A nanobody against a bacterial DUF4123 protein

The nanobody covered a patch of a bacterial DUF4123 domain-containing protein where several helices met the chain's N-terminal loop. The surface was largely hydrophobic, with charged and polar side chains among the leucines and aromatics. Every structure and binding outcome here came from prediction, not measurement.

Target sequence: MLFPMPLERMLDAQGRPYFLWDNDLTLEQFLERLRDPDPVVRGYCTAKLLRQARPDDALQFVTFAEIDALWPFIDRHLGREREFWTWLLARWRSLRRVAG

Starting nanobody: DVQLVESGGGLVQPGGSLRLSCAASGRSISGYLMGWFRQAPGKEREFVVAINVFGRTWDAVSLEGRFTISRDNAKNTVYLQINSLRPEDTAVYYCASASSSKFFDDFSTDDFDYWGQGTLVTVSS

A model of the two together, with the target as the first chain:
């Protein structure tokens, strides 16, 4: 079970997500980038999300399937969070292969 | 608990457009991930589109962007816009909701807690 921030705490006073403190993107603009046809754009944007948001908040914007598919464009941008997300993604992959 | 009622289904011609509505009661949808699924005769219910409380949307890639979800929290209603209708879009369309605290992987039917009764869309062949 995830415990994400409510909408009013997800955004600052200017309607910008808290985890995009280092640029001037509104929520809508960020969502458009997450759907960009270029995987380099999606990958960089996703990596910033994973690096800068609480994990429970990040998982409100991307699924593990999306992270997995985009991993070659994400992992080098994760910095200190790379070990955590690598471990979490590996656990998710393992649960999908559990024999009934 | 939340009750969901779909409307707007009917008979349409190929190439046409249709907007389905999902009216919610009992609770505000502002705290829920909302989605649309469909079930063609003899097939399993399949994911179409979803939208969460932050406005992030997901759609099934096989549907080629022809299906658009939107929400109007003030009216407690979710919409499905279907464009470029094809005979294979014939199905019962279901509205569904899930708690925003749920973990989502691939938007399976098991991820959603509340379901409407469905509305039939028939595309003439």
């Amino acid at each position: 079970m995830l415990f994400p921030m409510p909408l009013e705490r997800m955004l600052d006073a200017q309607g910008r997500p808290y985890f995009l403190w280092d640029n001037d993107l509104t929520l809508e603009q960020f969502l458009e980038r997450l759907r960009d046809p270029d995987p380099v754009v999606r990958g960089y944007c996703t990596a910033k999300l994973l690096r800068q948001a609480r994990p429970d908040d990040a998982l409100q914007f991307v699924t593990f399937a999306e992270i997995d598919a985009l991993w070659p464009f994400i992992d080098r941008h994760l910095g200190r969070e790379r070990e955590f997300w690598t471990w979490l993604l590996a656990r998710w992959r393992s649960l999908r292969r559990v024999a009934g | 608990d939340v009750q969901l009622v779909e409307s707007g289904g009917g008979l349409v011609q190929p190439g046409g457009s249709l907007r389905l509505s999902c009216a919610a009661s009992g609770r505000s949808i502002s705290g829920y991930l909302m989605g649309w699924f469909r079930q063609a005769p003899g097939k399993e219910r399949e994911f179409v589109v979803a939208i969460n409380v932050f406005g992030r949307t997901w759609d099934a890639v096989s549907l080629e962007g022809r299906f658009t979800i939107s929400r109007d929290n003030a009216k407690n209603t979710v919409y499905l816009q279907i464009n470029s209708l094809r005979p294979e879009d014939t199905a019962v369309y279901y509205c569904a909701s899930a708690s925003s605290s749920k973990f989502f992987d691939d938007f399976s039917t098991d991820d959603f807690d509340y379901w409407g009764q469905g509305t039939l869309v028939t595309v003439s062949s």

Numbering runs sequentially along each chain, not by an antibody scheme. Initially, the binder's CDR2 lay against target Leu7, Met10, Leu31, Leu34, Arg35, Gln60, Phe61 and Glu66, while CDR3 reached target Leu2, Gln60, Thr63, Phe64 and Trp92. Each trial edited the best binder so far, called the incumbent.

Trial 1 was F54Y, in CDR2, where Phe54 nestled among target Leu7, Met10, Gln60 and Phe61. Predicted binding improved, and the variant became the incumbent. Tyr54 kept those contacts and added a hydrogen bond to the backbone of target Met5, probably the source of the gain.

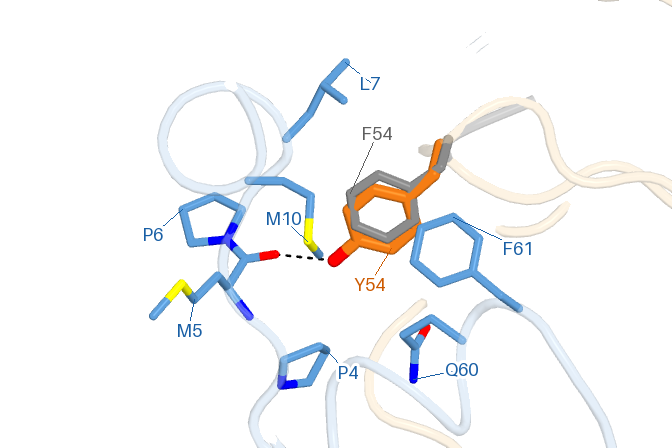
F54Y near target Met5, Leu7, Met10 and Phe61, with the old side chain gray, the new one orange and target residues blue. Throughout, dashed lines are the polar contacts of just the one model drawn; the text counts only contacts that most of the models share.

Trial 2, Y54H, replaced that tyrosine and its hydroxyl. Against the incumbent, the prediction was far worse. No reliable bound arrangement emerged; histidine, smaller and more polar, presumably suited the greasy site poorly.

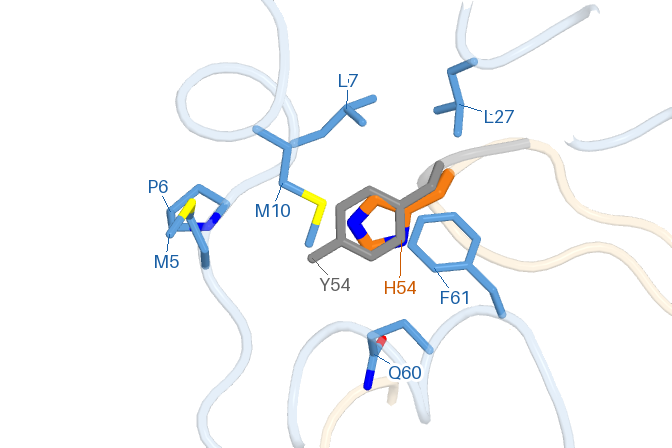
Y54H beside target Leu7, Met10 and Phe61.

Trial 3 was S101G, in CDR3, where Ser101 made a backbone-to-backbone hydrogen bond with target Leu2. It was worth a look because predicted binding did not move. Glycine kept the bond, which needed no side chain. The incumbent stayed.

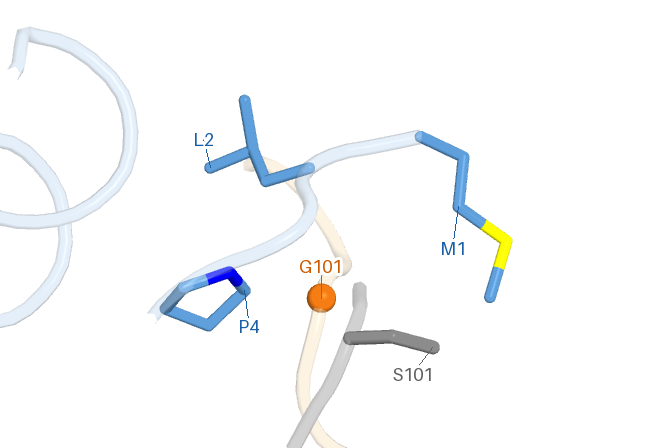
S101G beside target Met1, Leu2 and Pro4.

Trial 4 was S100T+F103D, both in CDR3. Ser100 grazed target Pro4 and Gln60, and Phe103 leaned on target Leu2 and Phe64. Relative to the incumbent, the pair weakened the predicted association and was dropped. Thr100 made a backbone hydrogen bond to Gln60, while Asp103 retained only Leu2. A charge among hydrophobic neighbours was a plausible cost, though neither edit was tested alone.

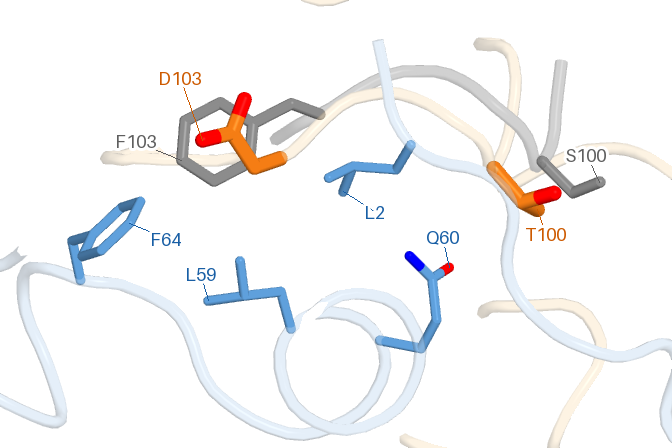
S100T+F103D near target Leu2, Gln60 and Phe64.

Trial 5 was R56L+S100G. Ser100 was only lightly engaged, but CDR2's Arg56 lay along target Leu31, Leu34 and Phe61, hydrogen-bonded to the Phe61 backbone and formed a salt bridge with target Glu66, despite the like charge of target Arg35 nearby. Modelled in complex, the variant seemed a far weaker binder. Leu56 kept only Leu31 and Phe61, and binder Thr57 and Asp59 each lost a bond to Arg35. New backbone bonds from binder Gly100 and Asp105 apparently could not compensate.

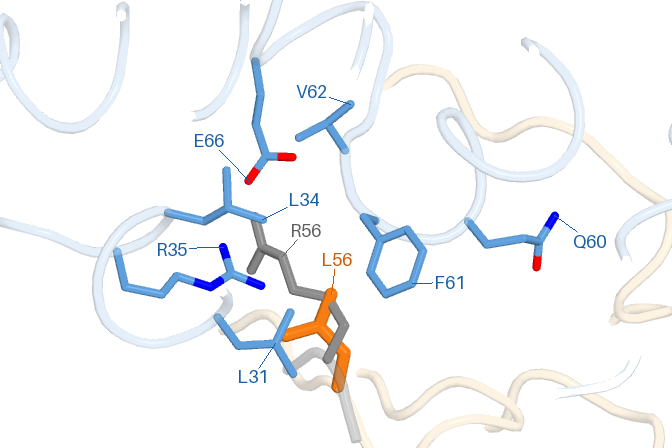
R56L among target Leu31, Leu34, Phe61 and Glu66.

Trial 6, Y54K+F103W, changed the tyrosine by target Leu7 and Met10 and the phenylalanine by target Leu2 and Phe64. Predicted binding was severely impaired. The complex could not be modelled with confidence. Lysine in a hydrophobic site was one suspect, but tryptophan's bulk could also have mattered.

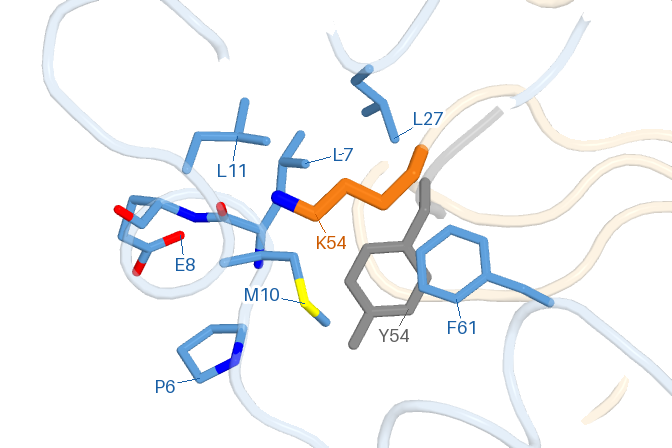
Y54K, laid onto the incumbent's pose, near target Leu7, Met10 and Phe61.

Trial 7 was D59Q, at the CDR2 aspartate that formed a salt bridge with target Arg35. The prediction was roughly equivalent to the incumbent's, and the edit was not kept. Gln59 made no lasting contact and binder Thr57 lost its bonds to Arg35, while binder Trp58 picked up target Thr63. The salt bridge appeared dispensable.

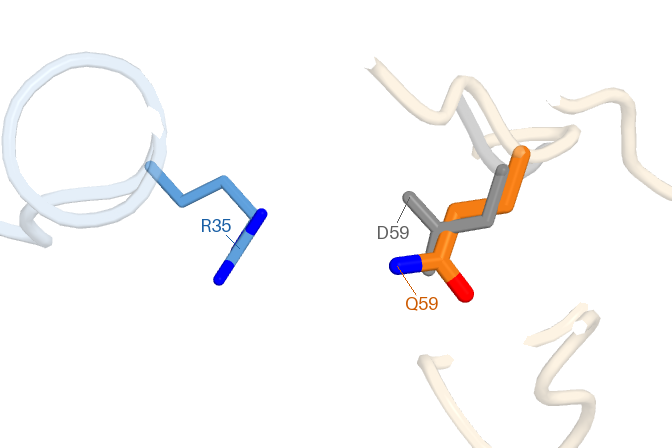
D59Q beside target Arg35.

Trial 8 was T57V+D105T. Thr57 hydrogen-bonded to target Arg35, and CDR3's Asp105 rested against target Trp92 and hydrogen-bonded to it. The pair was notable for leaving predicted binding about the same, so the incumbent stood. Both new residues merely brushed the target, while binder Trp58 gained target Thr63 and binder Ser100 bonded to target Gln60. The lost bonds were probably minor, or offset.

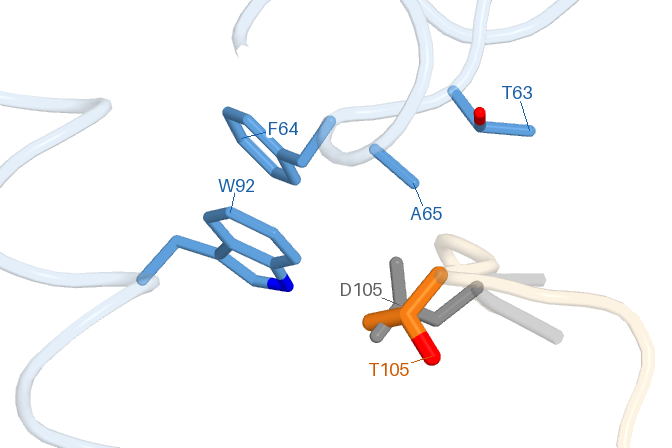
D105T near target Thr63, Ala65 and Trp92.

Trial 9, R56I+S101A, changed the arginine paired with target Glu66 and the serine bonded to target Leu2. The predicted association was much weaker than the incumbent's. Ala101 kept its backbone bond and added contact with target Met1. Ile56 held only target Leu31 and Phe61, and binder Asp59 lost its salt bridge. Since position 101 had tolerated glycine, losing the arginine was the likelier cause.

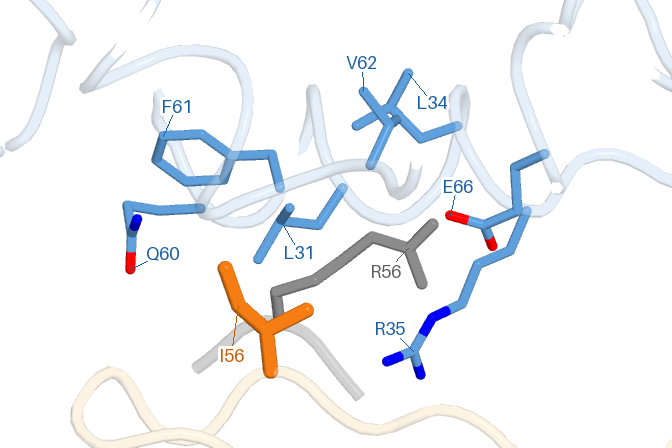
R56I among target Leu31, Leu34, Phe61 and Glu66.

Trial 10 was W58P, at the CDR2 tryptophan that hydrogen-bonded to target Glu66. The modelled variant looked a far weaker binder. Pro58 did not engage the target, binder Tyr54 lost its bond to target Met5, and binder Arg56 left target Leu31 and Leu34, despite new contacts elsewhere. Proline may have distorted the loop as well as removing the indole.

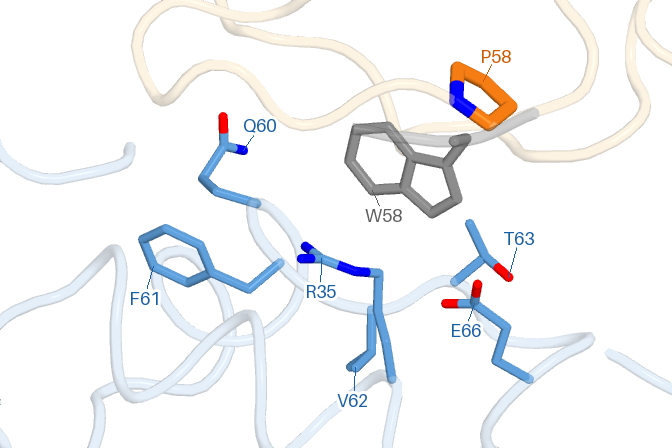
W58P near target Phe61, Thr63 and Glu66.

Trial 11 was N52I, where CDR2's Asn52 hydrogen-bonded to the backbone of target Gln60. Binding was predicted to be badly impaired. No dependable pose was found. Isoleucine's side chain cannot make that bond, which may have helped seat the loop.

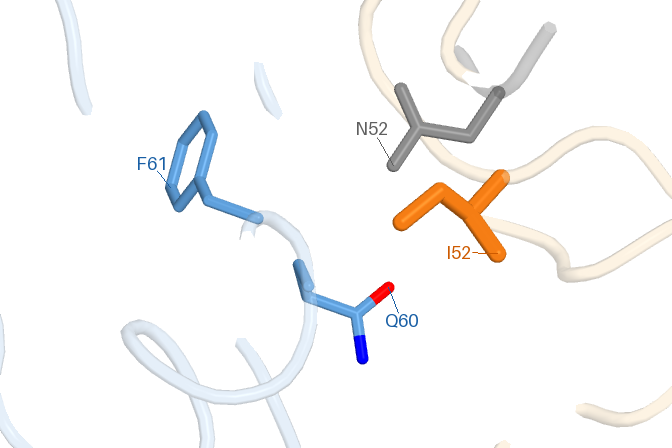
N52I beside target Gln60 and Phe61.

Trial 12, R56T, shortened the side chain spanning target Leu31, Leu34, Phe61 and Glu66. Compared with the incumbent, it was computed to be far worse. The binder shifted, with Thr56 bonding to the backbone of target Gln60 and Phe61, and binder Tyr54 losing target Met5 and Met10. Threonine seemingly lacked the reach and charge to hold the original arrangement.

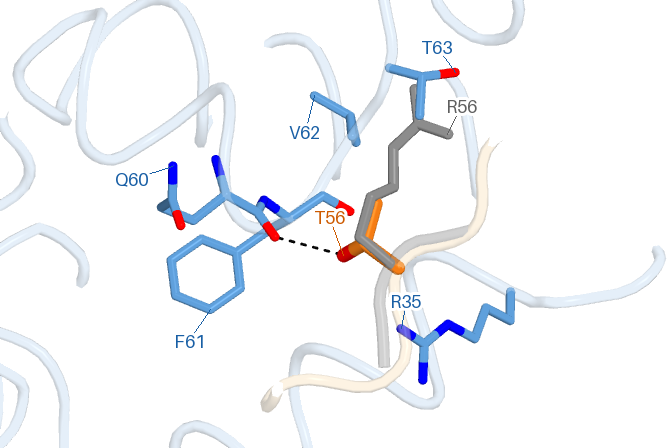
R56T near target Gln60, Phe61 and Val62, with the old binder laid onto the new pose.

Trial 13 was G55F+T57W, in CDR2. Gly55 only skimmed target Leu31, and Thr57 hydrogen-bonded to target Arg35. The pair merited a look because it improved predicted binding, becoming the incumbent. Phe55 met target Leu7, Trp57 lay against Arg35 while keeping the backbone bond, and binder Trp58 gained target Thr63. The rings probably buried more surface, and tryptophan stacks well on arginine, but their contributions were not separated.

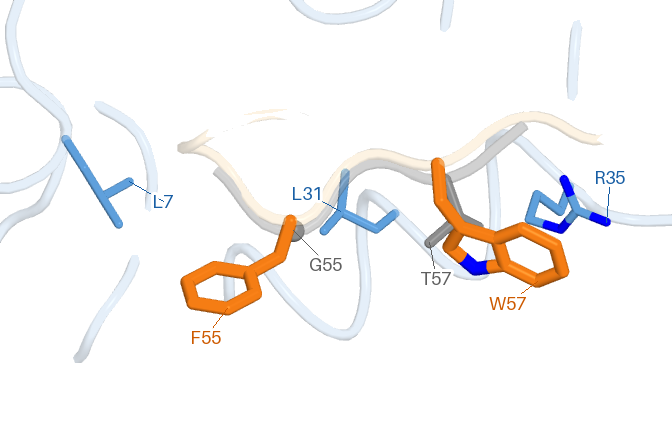
G55F+T57W near target Leu7, Leu31 and Arg35.

Trial 14 was R56L alone, with Arg56 still touching target Leu31, Leu34, Phe61 and Glu66. Relative to the new incumbent, it greatly weakened the predicted association. The model gave no trustworthy complex. With no second edit involved, this suggested that hydrophobic bulk could not replace arginine's long reach and charged tip.

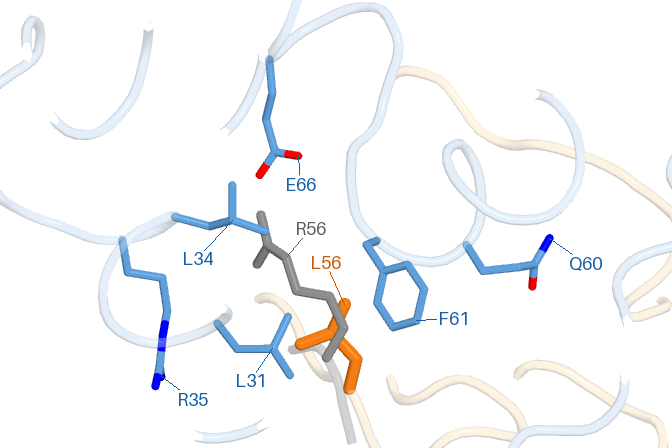
R56L near target Leu31, Leu34, Phe61 and Glu66.

Trial 15 was N52W+F103Y. Asn52 bonded to the target Gln60 backbone, and Phe103 now touched target Leu2, Leu59 and Phe64. In the modelled complex, the variant appeared far weaker. Its placement was uncertain, as with N52I, which pointed toward the lost asparagine without clearing Tyr103.

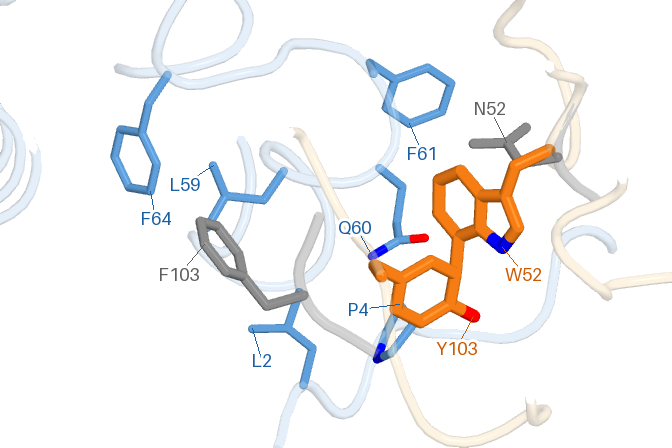
N52W+F103Y, laid onto the incumbent's pose, near target Leu2, Gln60 and Phe64.

Trial 16 was L33N+F103L. CDR1's Leu33 had no consistent target contact, while Phe103 sat against target Leu2, Leu59 and Phe64. Predicted binding improved, and both edits were carried forward. Asn33 also stayed clear of the target, and Leu103 kept only the two leucines. Binder Trp58 traded packing against target Phe61 for Glu66, and binder Ser101 and Asp105 lost hydrogen bonds. These contacts did not explain the gain, and neither edit could be credited alone.

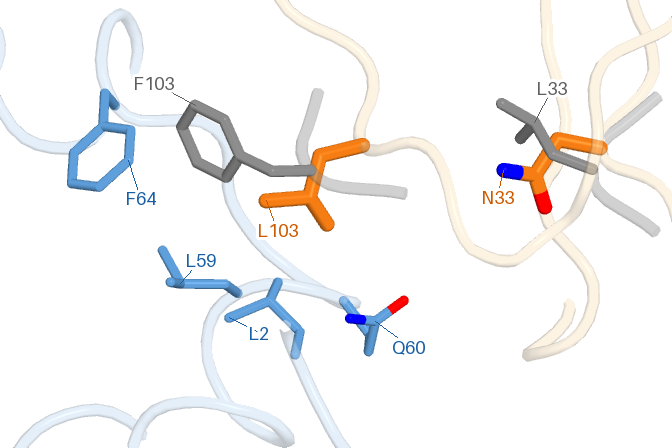
L33N+F103L, with target Leu2, Leu59, Gln60 and Phe64.

Trial 17, Y54N+D59A, replaced the tyrosine bonded to target Met5 and the aspartate paired with target Arg35. The prediction fell far below the incumbent's. Asn54 kept only target Leu7 and Phe61, and Ala59 hardly reached Arg35. Because D59Q had been tolerated, the missing ring was the likelier problem.

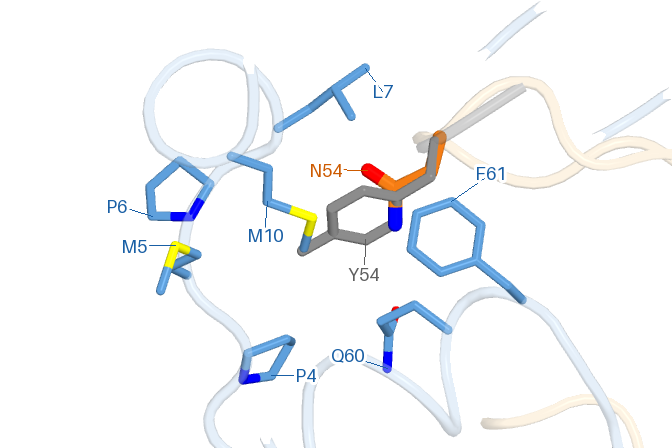
Y54N near target Met5, Leu7, Met10 and Phe61.

Trial 18 was N52R+L103M. Asn52 held the target Gln60 backbone, and Leu103 touched target Leu2 and Leu59. The pair was instructive because it sharply impaired predicted binding. As with the other Asn52 replacements, no convincing pose emerged, leaving methionine's own effect unknown.

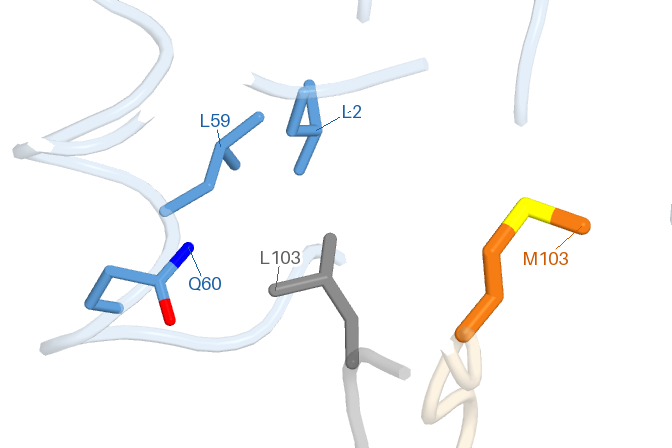
L103M, laid onto the incumbent's pose, near target Leu2, Leu59 and Gln60.

The best design overall came from trial 16 and carried L33N+F54Y+G55F+T57W+F103L. It was predicted to bind far better than the start, with a confidently modelled interface.

Final nanobody: DVQLVESGGGLVQPGGSLRLSCAASGRSISGYNMGWFRQAPGKEREFVVAINVYFRWWDAVSLEGRFTISRDNAKNTVYLQINSLRPEDTAVYYCASASSSKLFDDFSTDDFDYWGQGTLVTVSS

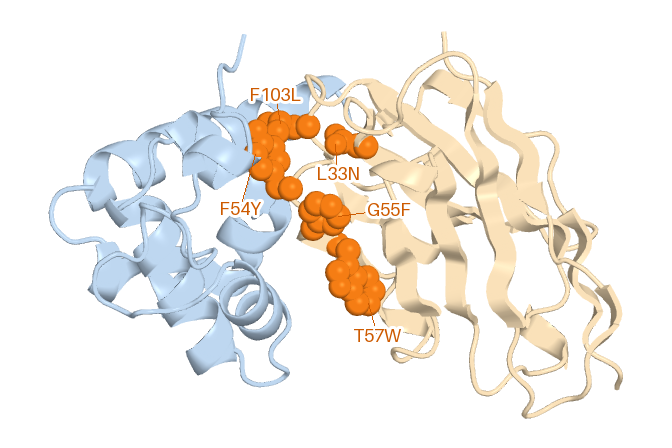
The final complex, with the target pale blue, the binder pale orange and side chains changed from the start as orange spheres.

For this target, the predictions favored an interface carried by CDR2. They preferred asparagine at binder position 52 for the target Gln60 backbone, and tyrosine at 54 to fill the site by target Leu7, Met10 and Phe61 while bonding to Met5. They called for arginine at 56, crossing hydrophobic surface to target Glu66, and tryptophan over proline at 58. Aromatics at 55 and 57 helped as a pair, and leucine at 103, against target Leu2 and Leu59, helped in company with Asn33. Positions 59, 101 and 105 looked more forgiving. The changes to avoid, by these predictions, were replacing Asn52, putting histidine or a polar nonaromatic residue at 54, shortening Arg56, placing proline at 58 and, less certainly, putting a negative charge at 103.